Researcher: The target is a restriction endonuclease from an unclassified Bacillus, possibly one domain of it: MKVYKEKQHFYKMDHRSFEYYAAAFLQLTRGLKTHVTKQGRDGGKDIVAYDGKEPIYVEVKHWKGNVGRPAIQKLEGAMSADRVKRGYFITSSGFTKDALEYANKTNITLIDGNELIRHMHL
The starting minibinder has 66 residues: MTDKEIKKLILRSFPLILAMIGMAKDLSEEAVENNPELKKAVDKVFDELLKDMMEAMVEIYKEVLQ

Folding the sequences together gives this model.
Amino acid sequence: MKVYKEKQHFYKMDHRSFEYYAAAFLQLTRGLKTHVTKQGRDGGKDIVAYDGKEPIYVEVKHWKGNVGRPAIQKLEGAMSADRVKRGYFITSSGFTKDALEYANKTNITLIDGNELIRHMHL
Amino acid sequence: MTDKEIKKLILRSFPLILAMIGMAKDLSEEAVENNPELKKAVDKVFDELLKDMMEAMVEIYKEVLQ
């Protein structure tokens, strides 16, 4: 109940604010250096994270609907094109079953809105 | 109320604070939508504010988690 109510605040953010929130989440929970890109919604990645010198591509989807497989495939394509080995896909909502199953075959870690909220409830 | 307890309360407010910043940004962009240079300046100011808020959130969160 409380998690659901706080999740509503994500839907009120503009897309850029949510990107910075997601970057903070990765820095806190994964120990990554993060950089929110200046390209906005273009370019197939919204954040570049670093584990040491290794780049990690991060896509952020700020909407109420579940994220489907095609969005995961788009991130995987950008990773392959730039020879980036790991990725994160972060959403304010959830993922479809097909997206979850597809991501298990990749090096893309999925983070949904419930996980984003849990680390704010200390 | 301890400093740590205050920091937890502030930390729980960050999603709302970020939502309010987003609304303020949208209003500012609408007010200058016919002037591309002013719109660019507004975007830069809010981007800098969001980065600062992210860094503050990270620092406060680390102190609470210790």
Nothing here comes from a binding measurement; every structure and every effect is a computed prediction. Trial 1 makes two substitutions in the binder: Leu18 to Met in helix 1 and Leu65 to Ala near the end of helix 2. What happens?

Modeller: The pair is predicted to be tolerated, ranking about level with the start, which stays the best design so far. Neither version settles into a reliable placement on the target, so no contacts can explain the result. Both substitutions keep the side chains nonpolar.

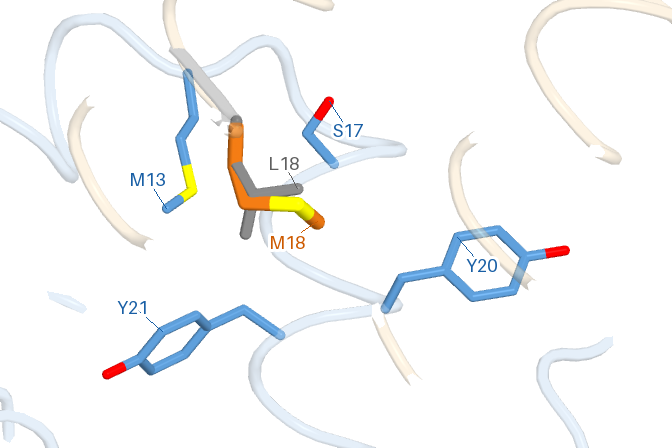
Binder Leu18 to Met near target Met13, Ser17, Tyr20 and Tyr21; old side chain gray, new one orange, target residues blue. These views use one predicted model apiece and draw its polar contacts as dashes; the discussion ignores those that don't recur across predictions.

Researcher: Trial 2 returns to the start and tries Leu16 to Lys in helix 1 with Leu65 to Val in helix 2. Does a charge at 16 matter?

Modeller: There is no real change in rank, and the start is kept. The model still can't place the binder with any certainty, so this says little about what Lys16 or Val65 would do at a formed interface.

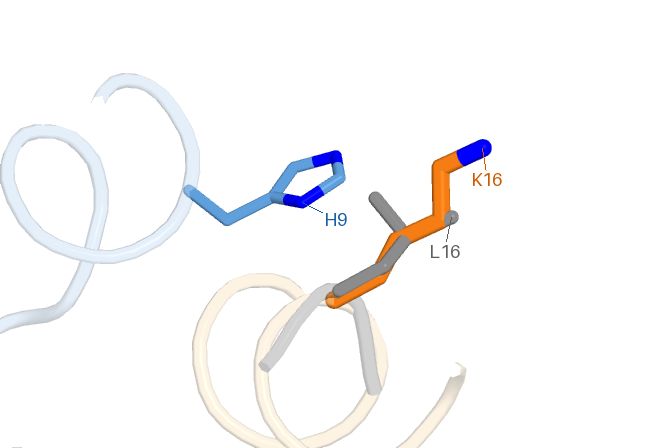
Binder Leu16 to Lys, with target His9.

Researcher: Trial 3 is a single substitution, Ala19 to Ile, in the middle of helix 1. What does the larger side chain do?

Modeller: It ranks far better and becomes the best design so far. The binder now has a dependable predicted placement, with Ile19 resting against the target's His9, Lys12 and Met13. A likely reason is size: Ile offers much more nonpolar surface than Ala. Since nothing else changes, the gain belongs to this substitution.

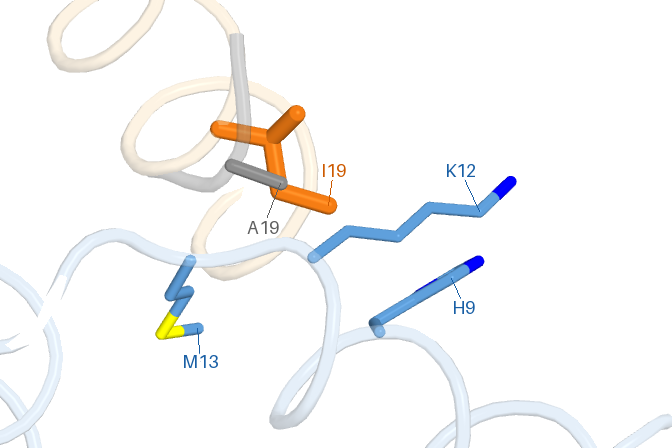
Binder Ala19 to Ile, with target His9, Lys12 and Met13.

Researcher: With Ile19 kept, trial 4 combines Lys25 to Glu, late in helix 1, with Lys51 to Phe in helix 2. How does the pair fare?

Modeller: It ranks worse, so neither substitution is kept. Lys25 has no lasting contact beforehand, whereas Glu25 brings a negative charge near the target's Asp14, and that repulsion probably hurts. Phe51 lies against target Tyr20, just as Lys51 does. Elsewhere, binder Phe14 loses target Met120 and Asp47 loses its hydrogen bond to Tyr20. The two effects can't be separated.

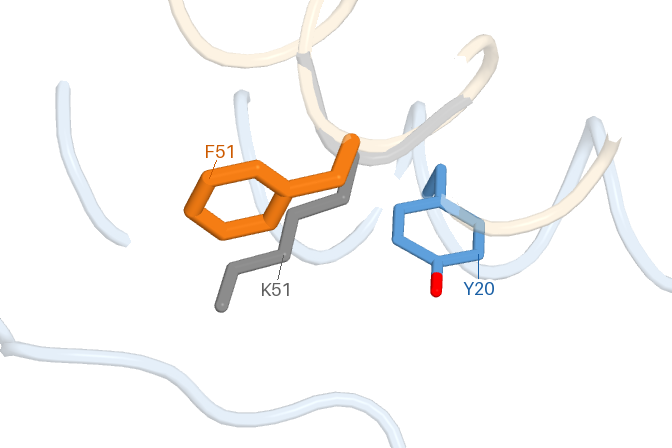
Binder Lys51 to Phe, with target Tyr20.

Researcher: Trial 5 puts Gly22 to Thr in helix 1 and Glu33 to Lys in the loop between the helices. What does the model show?

Modeller: The pair is predicted to be advantageous and is the new best. Gly22 only brushes the target's Asp14 and Ser17. Thr22 sits against Met13 and Asp14, and hydrogen-bonds to Ser17 and to the backbone of Asp14. A small polar side chain plausibly suits this polar spot. Residue 33 has no lasting contact in either form, but binder Lys25 gains a salt bridge with Asp14. Thr22 has the clearer contacts, though the pair doesn't prove it earns the credit.

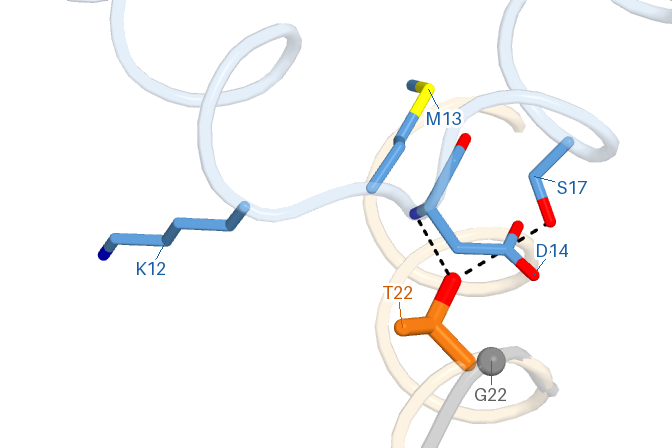
Binder Gly22 to Thr, with target Lys12, Met13, Asp14 and Ser17.

Researcher: Trial 6 builds on that design, changing two helix 2 residues: Val58 to Ala and Tyr61 to Glu. What becomes of that end of the interface?

Modeller: This pair is predicted to be badly damaging and is dropped. In the best design so far, Val58 lies against the target's Ala24, Gln27 and Leu28, while Tyr61 covers Leu28 and Leu122 and hydrogen-bonds to the backbone of His119. With both replaced, the predicted placement is lost. Shrinking one nonpolar side chain while putting a charge beside leucines is a probable cause, but the shares are unknown.

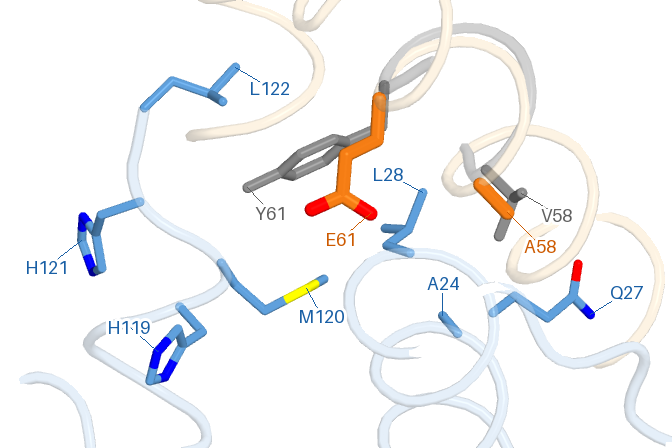
Binder Val58 to Ala and Tyr61 to Glu, laid onto the earlier design's pose, with target Ala24, Gln27, Leu28, His119, Met120, His121 and Leu122.

Researcher: Trial 7 tests bulk in both helices: Thr22 to Tyr and Met54 to Trp. Is there room?

Modeller: Apparently not: the variant ranks far worse, and the design with Thr22 and Met54 stays. Thr22 holds its place by Met13, Asp14 and Ser17 of the target, while Met54 rests on Tyr20, Ala23 and Ala24. The variant has no trustworthy placement. Excess size at one or both positions may be to blame.

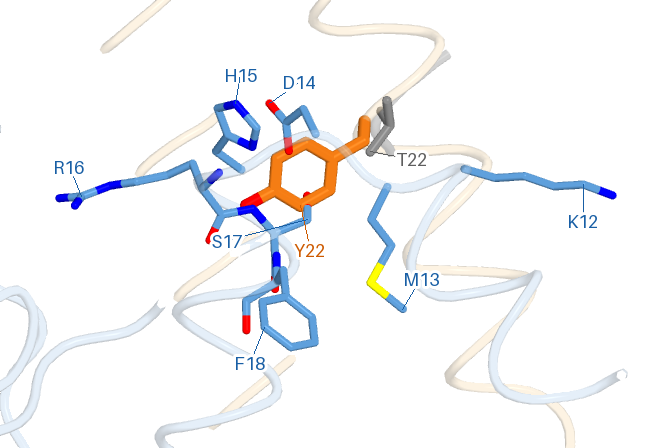
Binder Thr22 to Tyr, laid onto the earlier design's pose, with target Lys12, Met13, Asp14, His15, Arg16, Ser17 and Phe18.

Researcher: Trial 8 takes Ile19 back to Ala and changes Leu50, in helix 2, to Ser. What is the effect?

Modeller: It ranks worse, and the best design so far is unchanged. Ile19 touches target His9 and Lys12; Ala19 keeps only Lys12. Leu50 lies over Arg16, Ser17 and Tyr20, whereas Ser50 offers just a hydrogen bond to Ser17. Less nonpolar surface at both positions probably costs more than that bond returns. Thr22 also loses its bond to Ser17. The Ile19 part agrees with trial 3, but the blame remains shared.

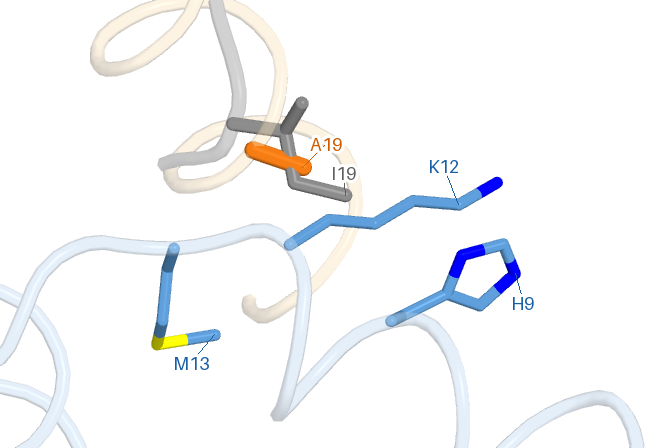
Binder Ile19 to Ala, with target His9, Lys12 and Met13.

Researcher: Trial 9 places two aromatics in helix 2: Met54 to Phe and Tyr61 to Phe. Does either help?

Modeller: Together they rank worse and are set aside. Phe54 touches the same target residues as Met54: Tyr20, Ala23 and Ala24. Phe61 keeps Leu28 but gives up Leu122 and, lacking a hydroxyl, the hydrogen bond to the His119 backbone. Binder Asp47 loses its bond to Tyr20, and Val58 loses Ala24 and Leu28. Those losses fit the lower rank without identifying which substitution causes it.

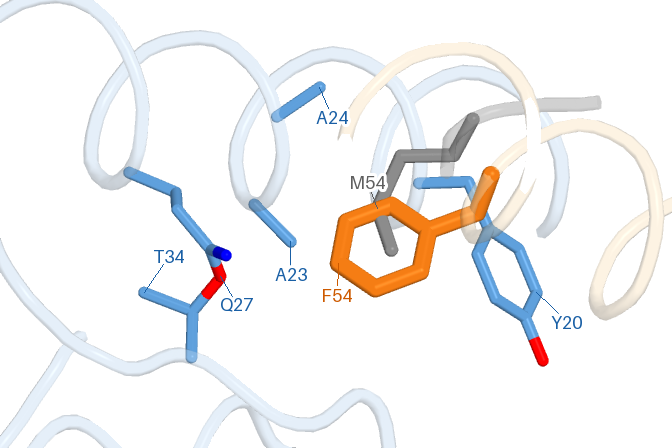
Binder Met54 to Phe, with target Tyr20, Ala23, Ala24, Gln27 and Thr34.

Researcher: Trial 10 changes Leu11 to Ile, alone, near the start of helix 1. Does the shape of the side chain matter?

Modeller: Hardly: the rank is about the same, and Leu11 is retained. It merely grazes target Leu122; Ile11 grazes Leu122 and Met120. The two side chains are equally nonpolar and alike in size, so a neutral result is unsurprising.

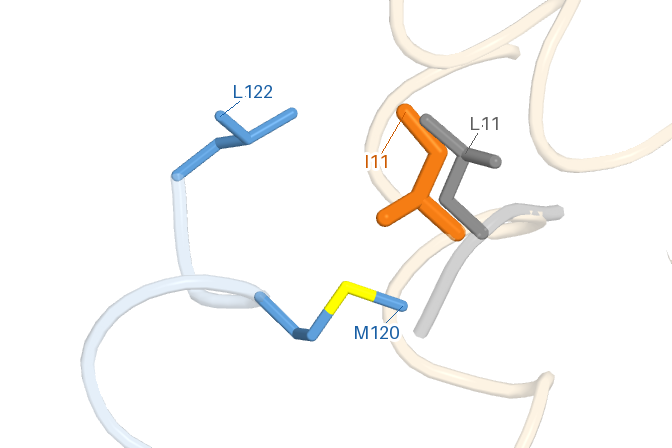
Binder Leu11 to Ile, with target Met120 and Leu122.

Researcher: Trial 11 pairs Leu18 to Ile in helix 1 with Leu50 to Thr in helix 2. How sensitive are these leucines?

Modeller: The pair ranks far worse, so both leucines stay. Leu18 nestles among the target's Met13, Ser17 and Tyr21, and Leu50 covers Arg16, Ser17 and Tyr20. The variant has no dependable placement. Thr50 is smaller and more polar than Leu, which may contribute, but the two changes can't be told apart.

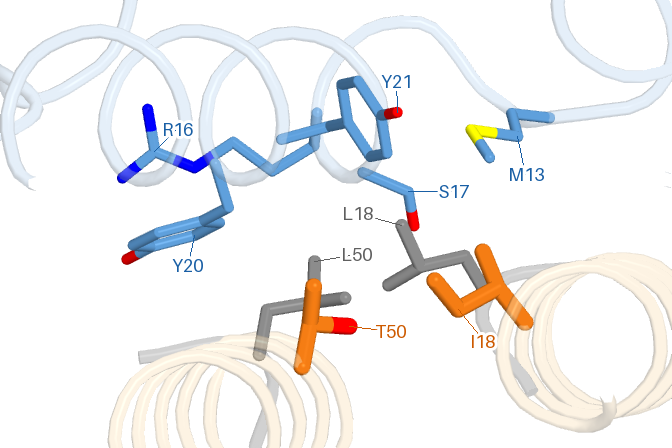
Binder Leu18 to Ile and Leu50 to Thr, with target Met13, Arg16, Ser17, Tyr20 and Tyr21.

Researcher: Trial 12 makes two helix 1 substitutions, Lys8 to Arg and Phe14 to His. One keeps the charge; the other swaps the ring. What follows?

Modeller: A large predicted loss, so neither is adopted. Beforehand, Lys8 rests on target Leu122, and Phe14 sits against Tyr21 and Ala24. Afterwards the placement is no longer reliable. The more polar His is a plausible culprit in a nonpolar spot, yet Arg8 can't be cleared.

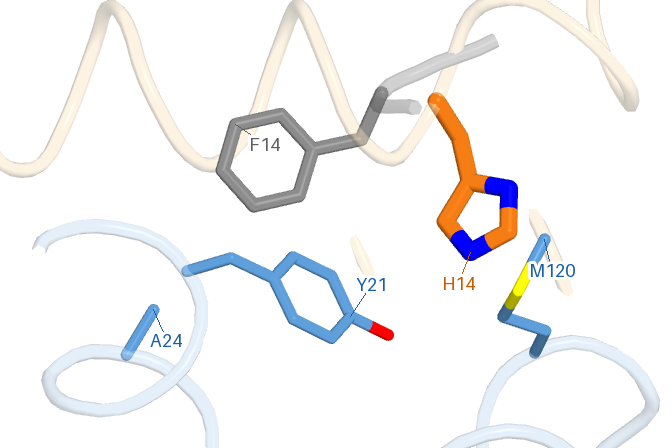
Binder Phe14 to His, with target Tyr21, Ala24 and Met120.

Researcher: Trial 13 tries Phe14 to Leu in helix 1 with Tyr61 to Phe in helix 2. Can a non-aromatic side chain serve at 14?

Modeller: It is predicted to be tolerated: the rank barely moves, and the earlier design is kept. Leu14 holds target Tyr21 but loses Ala24. Phe61 keeps Leu28 without Leu122 or the His119 backbone bond. Binder Lys7 newly reaches Leu28 and Thr29, and Lys8 reaches Met120, which may offset those losses.

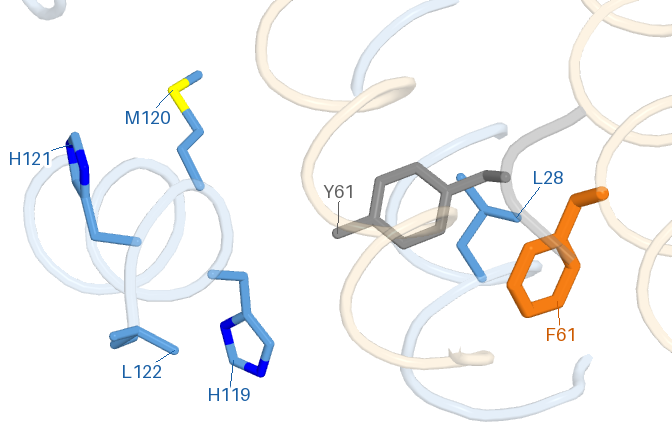
Binder Tyr61 to Phe, with target Leu28, His119, Met120, His121 and Leu122.

Researcher: Trial 14 combines Tyr61 to Phe with Leu50 to Gly, both in helix 2. What does removing a whole side chain do?

Modeller: The pair ranks better and becomes the best design so far. The contacts at the changed positions don't explain it: Gly50 just skims target Tyr20, where Leu50 also covers Arg16 and Ser17, and Phe61 keeps only Leu28. Lys7 does gain Leu28, and Lys8 gains Met120 and His121, but Met54 loses Ala23 and Val58 loses Leu28. The credit can't be divided.

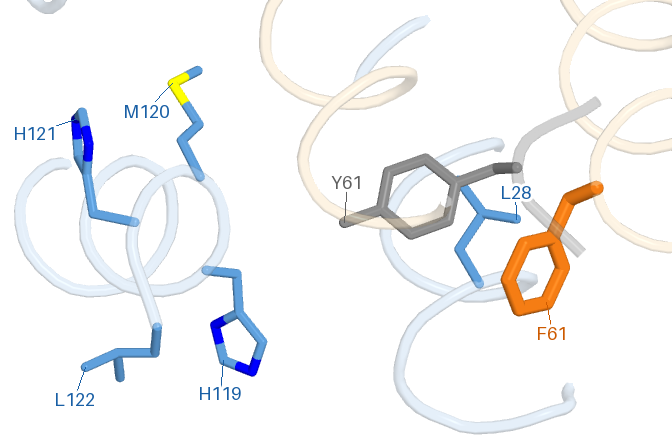
Binder Tyr61 to Phe, with target Leu28, His119, Met120, His121 and Leu122.

Researcher: With Gly50 and Phe61 carried forward, trial 15 changes Lys8 to Asn and Pro15 to Ser, both in helix 1. What is the verdict?

Modeller: This is another predicted improvement, and both substitutions are kept. Lys8 lies by the target's Met120, His121 and Leu122 and hydrogen-bonds to the Leu122 backbone. Asn8 touches His119, Met120 and His121, and bonds to the His121 backbone instead. Ser15 stays against Tyr21, as Pro15 does. Phe14 gains Tyr20 and Leu9 gains Leu122, while binder Arg12 no longer sits near the like charge of target Lys2. Asn, uncharged but polar, seems to fit here, though the pair shares the credit.

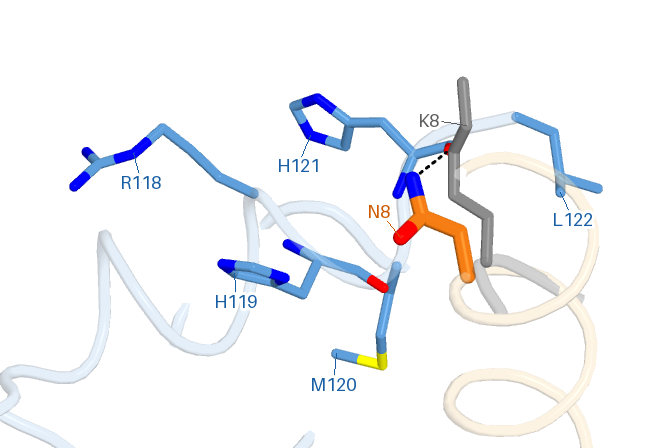
Binder Lys8 to Asn, with target Arg118, His119, Met120, His121 and Leu122.

Researcher: Trial 16 is a lone substitution, Leu16 to Asn, in helix 1. Does a polar group find a partner?

Modeller: It does, but the rank stays about the same, so Leu16 remains. Leu16 scarcely meets target His9, while Asn16 hydrogen-bonds to it. The new bond brings no predicted advantage, perhaps because it replaces some nonpolar surface.

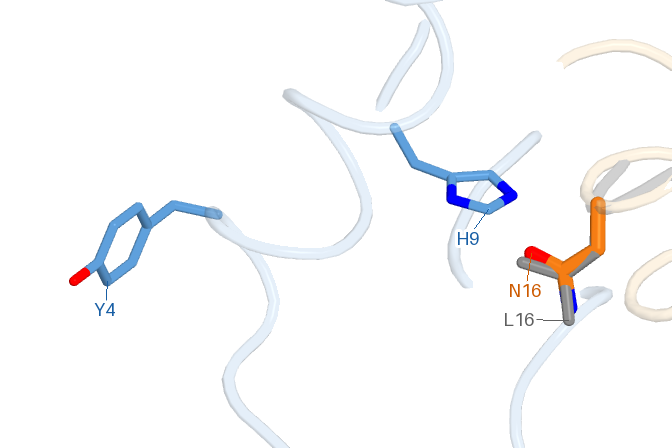
Binder Leu16 to Asn, with target Tyr4 and His9.

Researcher: Trial 17 removes two lysine charges: Lys7 to Ala in helix 1 and Lys51 to Gln in helix 2. Are they needed?

Modeller: Seemingly not; the variant is on a par with the best design so far, which is retained. Lys7 lies along target Leu28 and Thr29, and the shorter Ala7 keeps Leu28. Gln51 rests on Tyr20 just as Lys51 does. Neither lysine forms a salt bridge with the target, which fits the small effect.

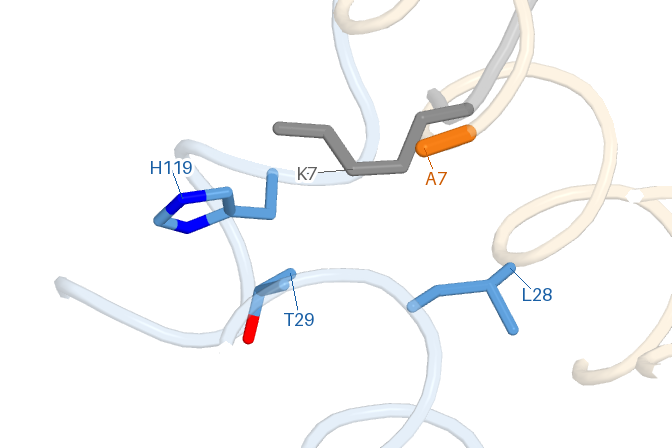
Binder Lys7 to Ala, with target Leu28, Thr29 and His119.

Researcher: Trial 18 reverts Asn8 to Lys and again changes Lys51 to Gln. Does position 8 care?

Modeller: The pair ranks worse, and Asn8 stays. Yet Lys8 keeps target His119, Met120, His121 and the bond to the His121 backbone, and even adds Leu122. Gln51 still rests on Tyr20. The contacts therefore don't explain the drop. As Gln51 is also present in the neutral trial 17, suspicion falls on Lys8, without proof.

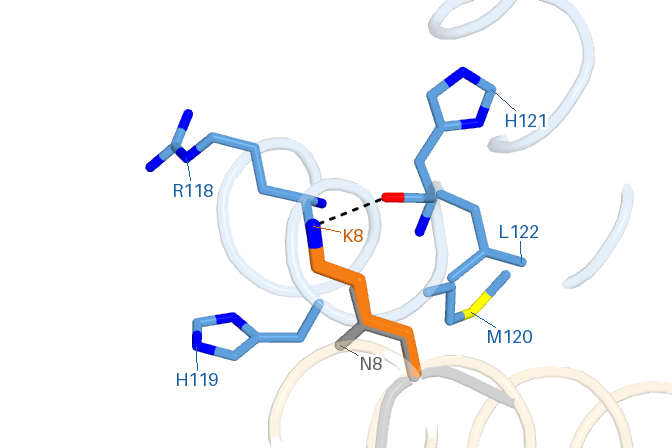
Binder Asn8 to Lys, with target Arg118, His119, Met120, His121 and Leu122.

Researcher: Trial 19 revisits Met54 to Phe, now with Leu65 to Lys, both in helix 2. Is the aromatic welcome in this newer design?

Modeller: No, the variant ranks worse and isn't adopted. Phe54 touches target Tyr20, Ala23 and Ala24, one residue more than Met54, while position 65 has no lasting contact either way. However, Asp47 loses its contact and hydrogen bond with Tyr20, as the bond is lost in trial 9. Phe54 may disturb that neighbourhood, but both trials are pairs.

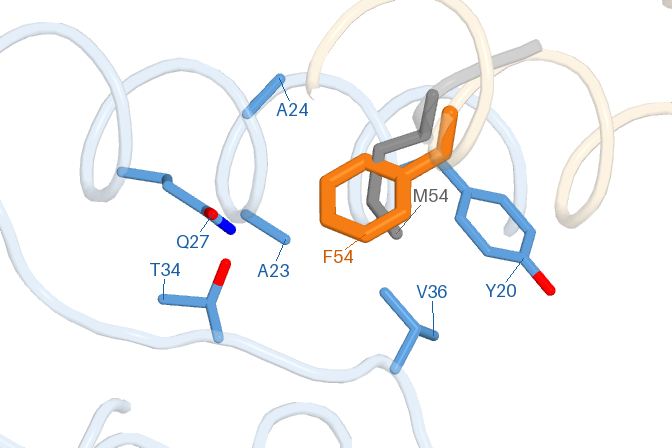
Binder Met54 to Phe, with target Tyr20, Ala23, Ala24, Gln27, Thr34 and Val36.

Researcher: Which design stands as the overall best?

Modeller: The one from trial 15, carrying Asn8, Ser15, Ile19, Thr22, Lys33, Gly50 and Phe61. It ranks far better than the start and has a confident predicted interface: MTDKEIKNLILRSFSLILIMITMAKDLSEEAVKNNPELKKAVDKVFDELGKDMMEAMVEIFKEVLQ

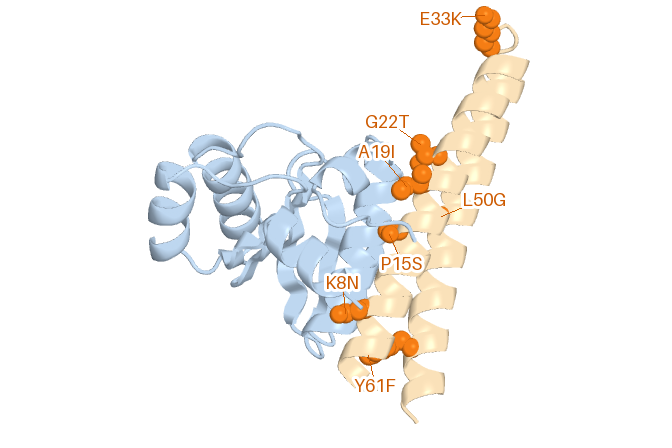
The whole final complex, target pale blue and binder pale orange, with side chains that differ from the start as orange spheres.

Researcher: So what does this target want from a binder?

Modeller: The predictions favor a nonpolar face on helix 1. Ile19 against target His9 and Lys12 has the firmest support, because its gain is isolated. Leu11, Phe14 and Leu18 line the surface around Tyr21; Ile is tolerated at 11, and Leu at 14 in a neutral pair, while His at 14 appears only in a heavy loss.

Researcher: And the polar positions?

Modeller: Small, polar Thr22 suits Met13, Asp14 and Ser17, and positive Lys25 suits Asp14. Asn8 looks preferable to Lys or Arg near His119 to His121, though every test there is a pair. Lys7 and Lys51 seem replaceable.

Researcher: What about helix 2, and what should be avoided?

Modeller: Keep Asp47 near Arg16 and Tyr20, Met54 on Tyr20 and Ala24, and nonpolar Val58 and Phe61 by Leu28. Gly50 is accepted alongside Phe61, for reasons the contacts leave open. The predictions advise against a negative charge at 25 or 61, and against large aromatics at 22 or 54. Those warnings all rest on paired substitutions, so single changes would be the fairest next test.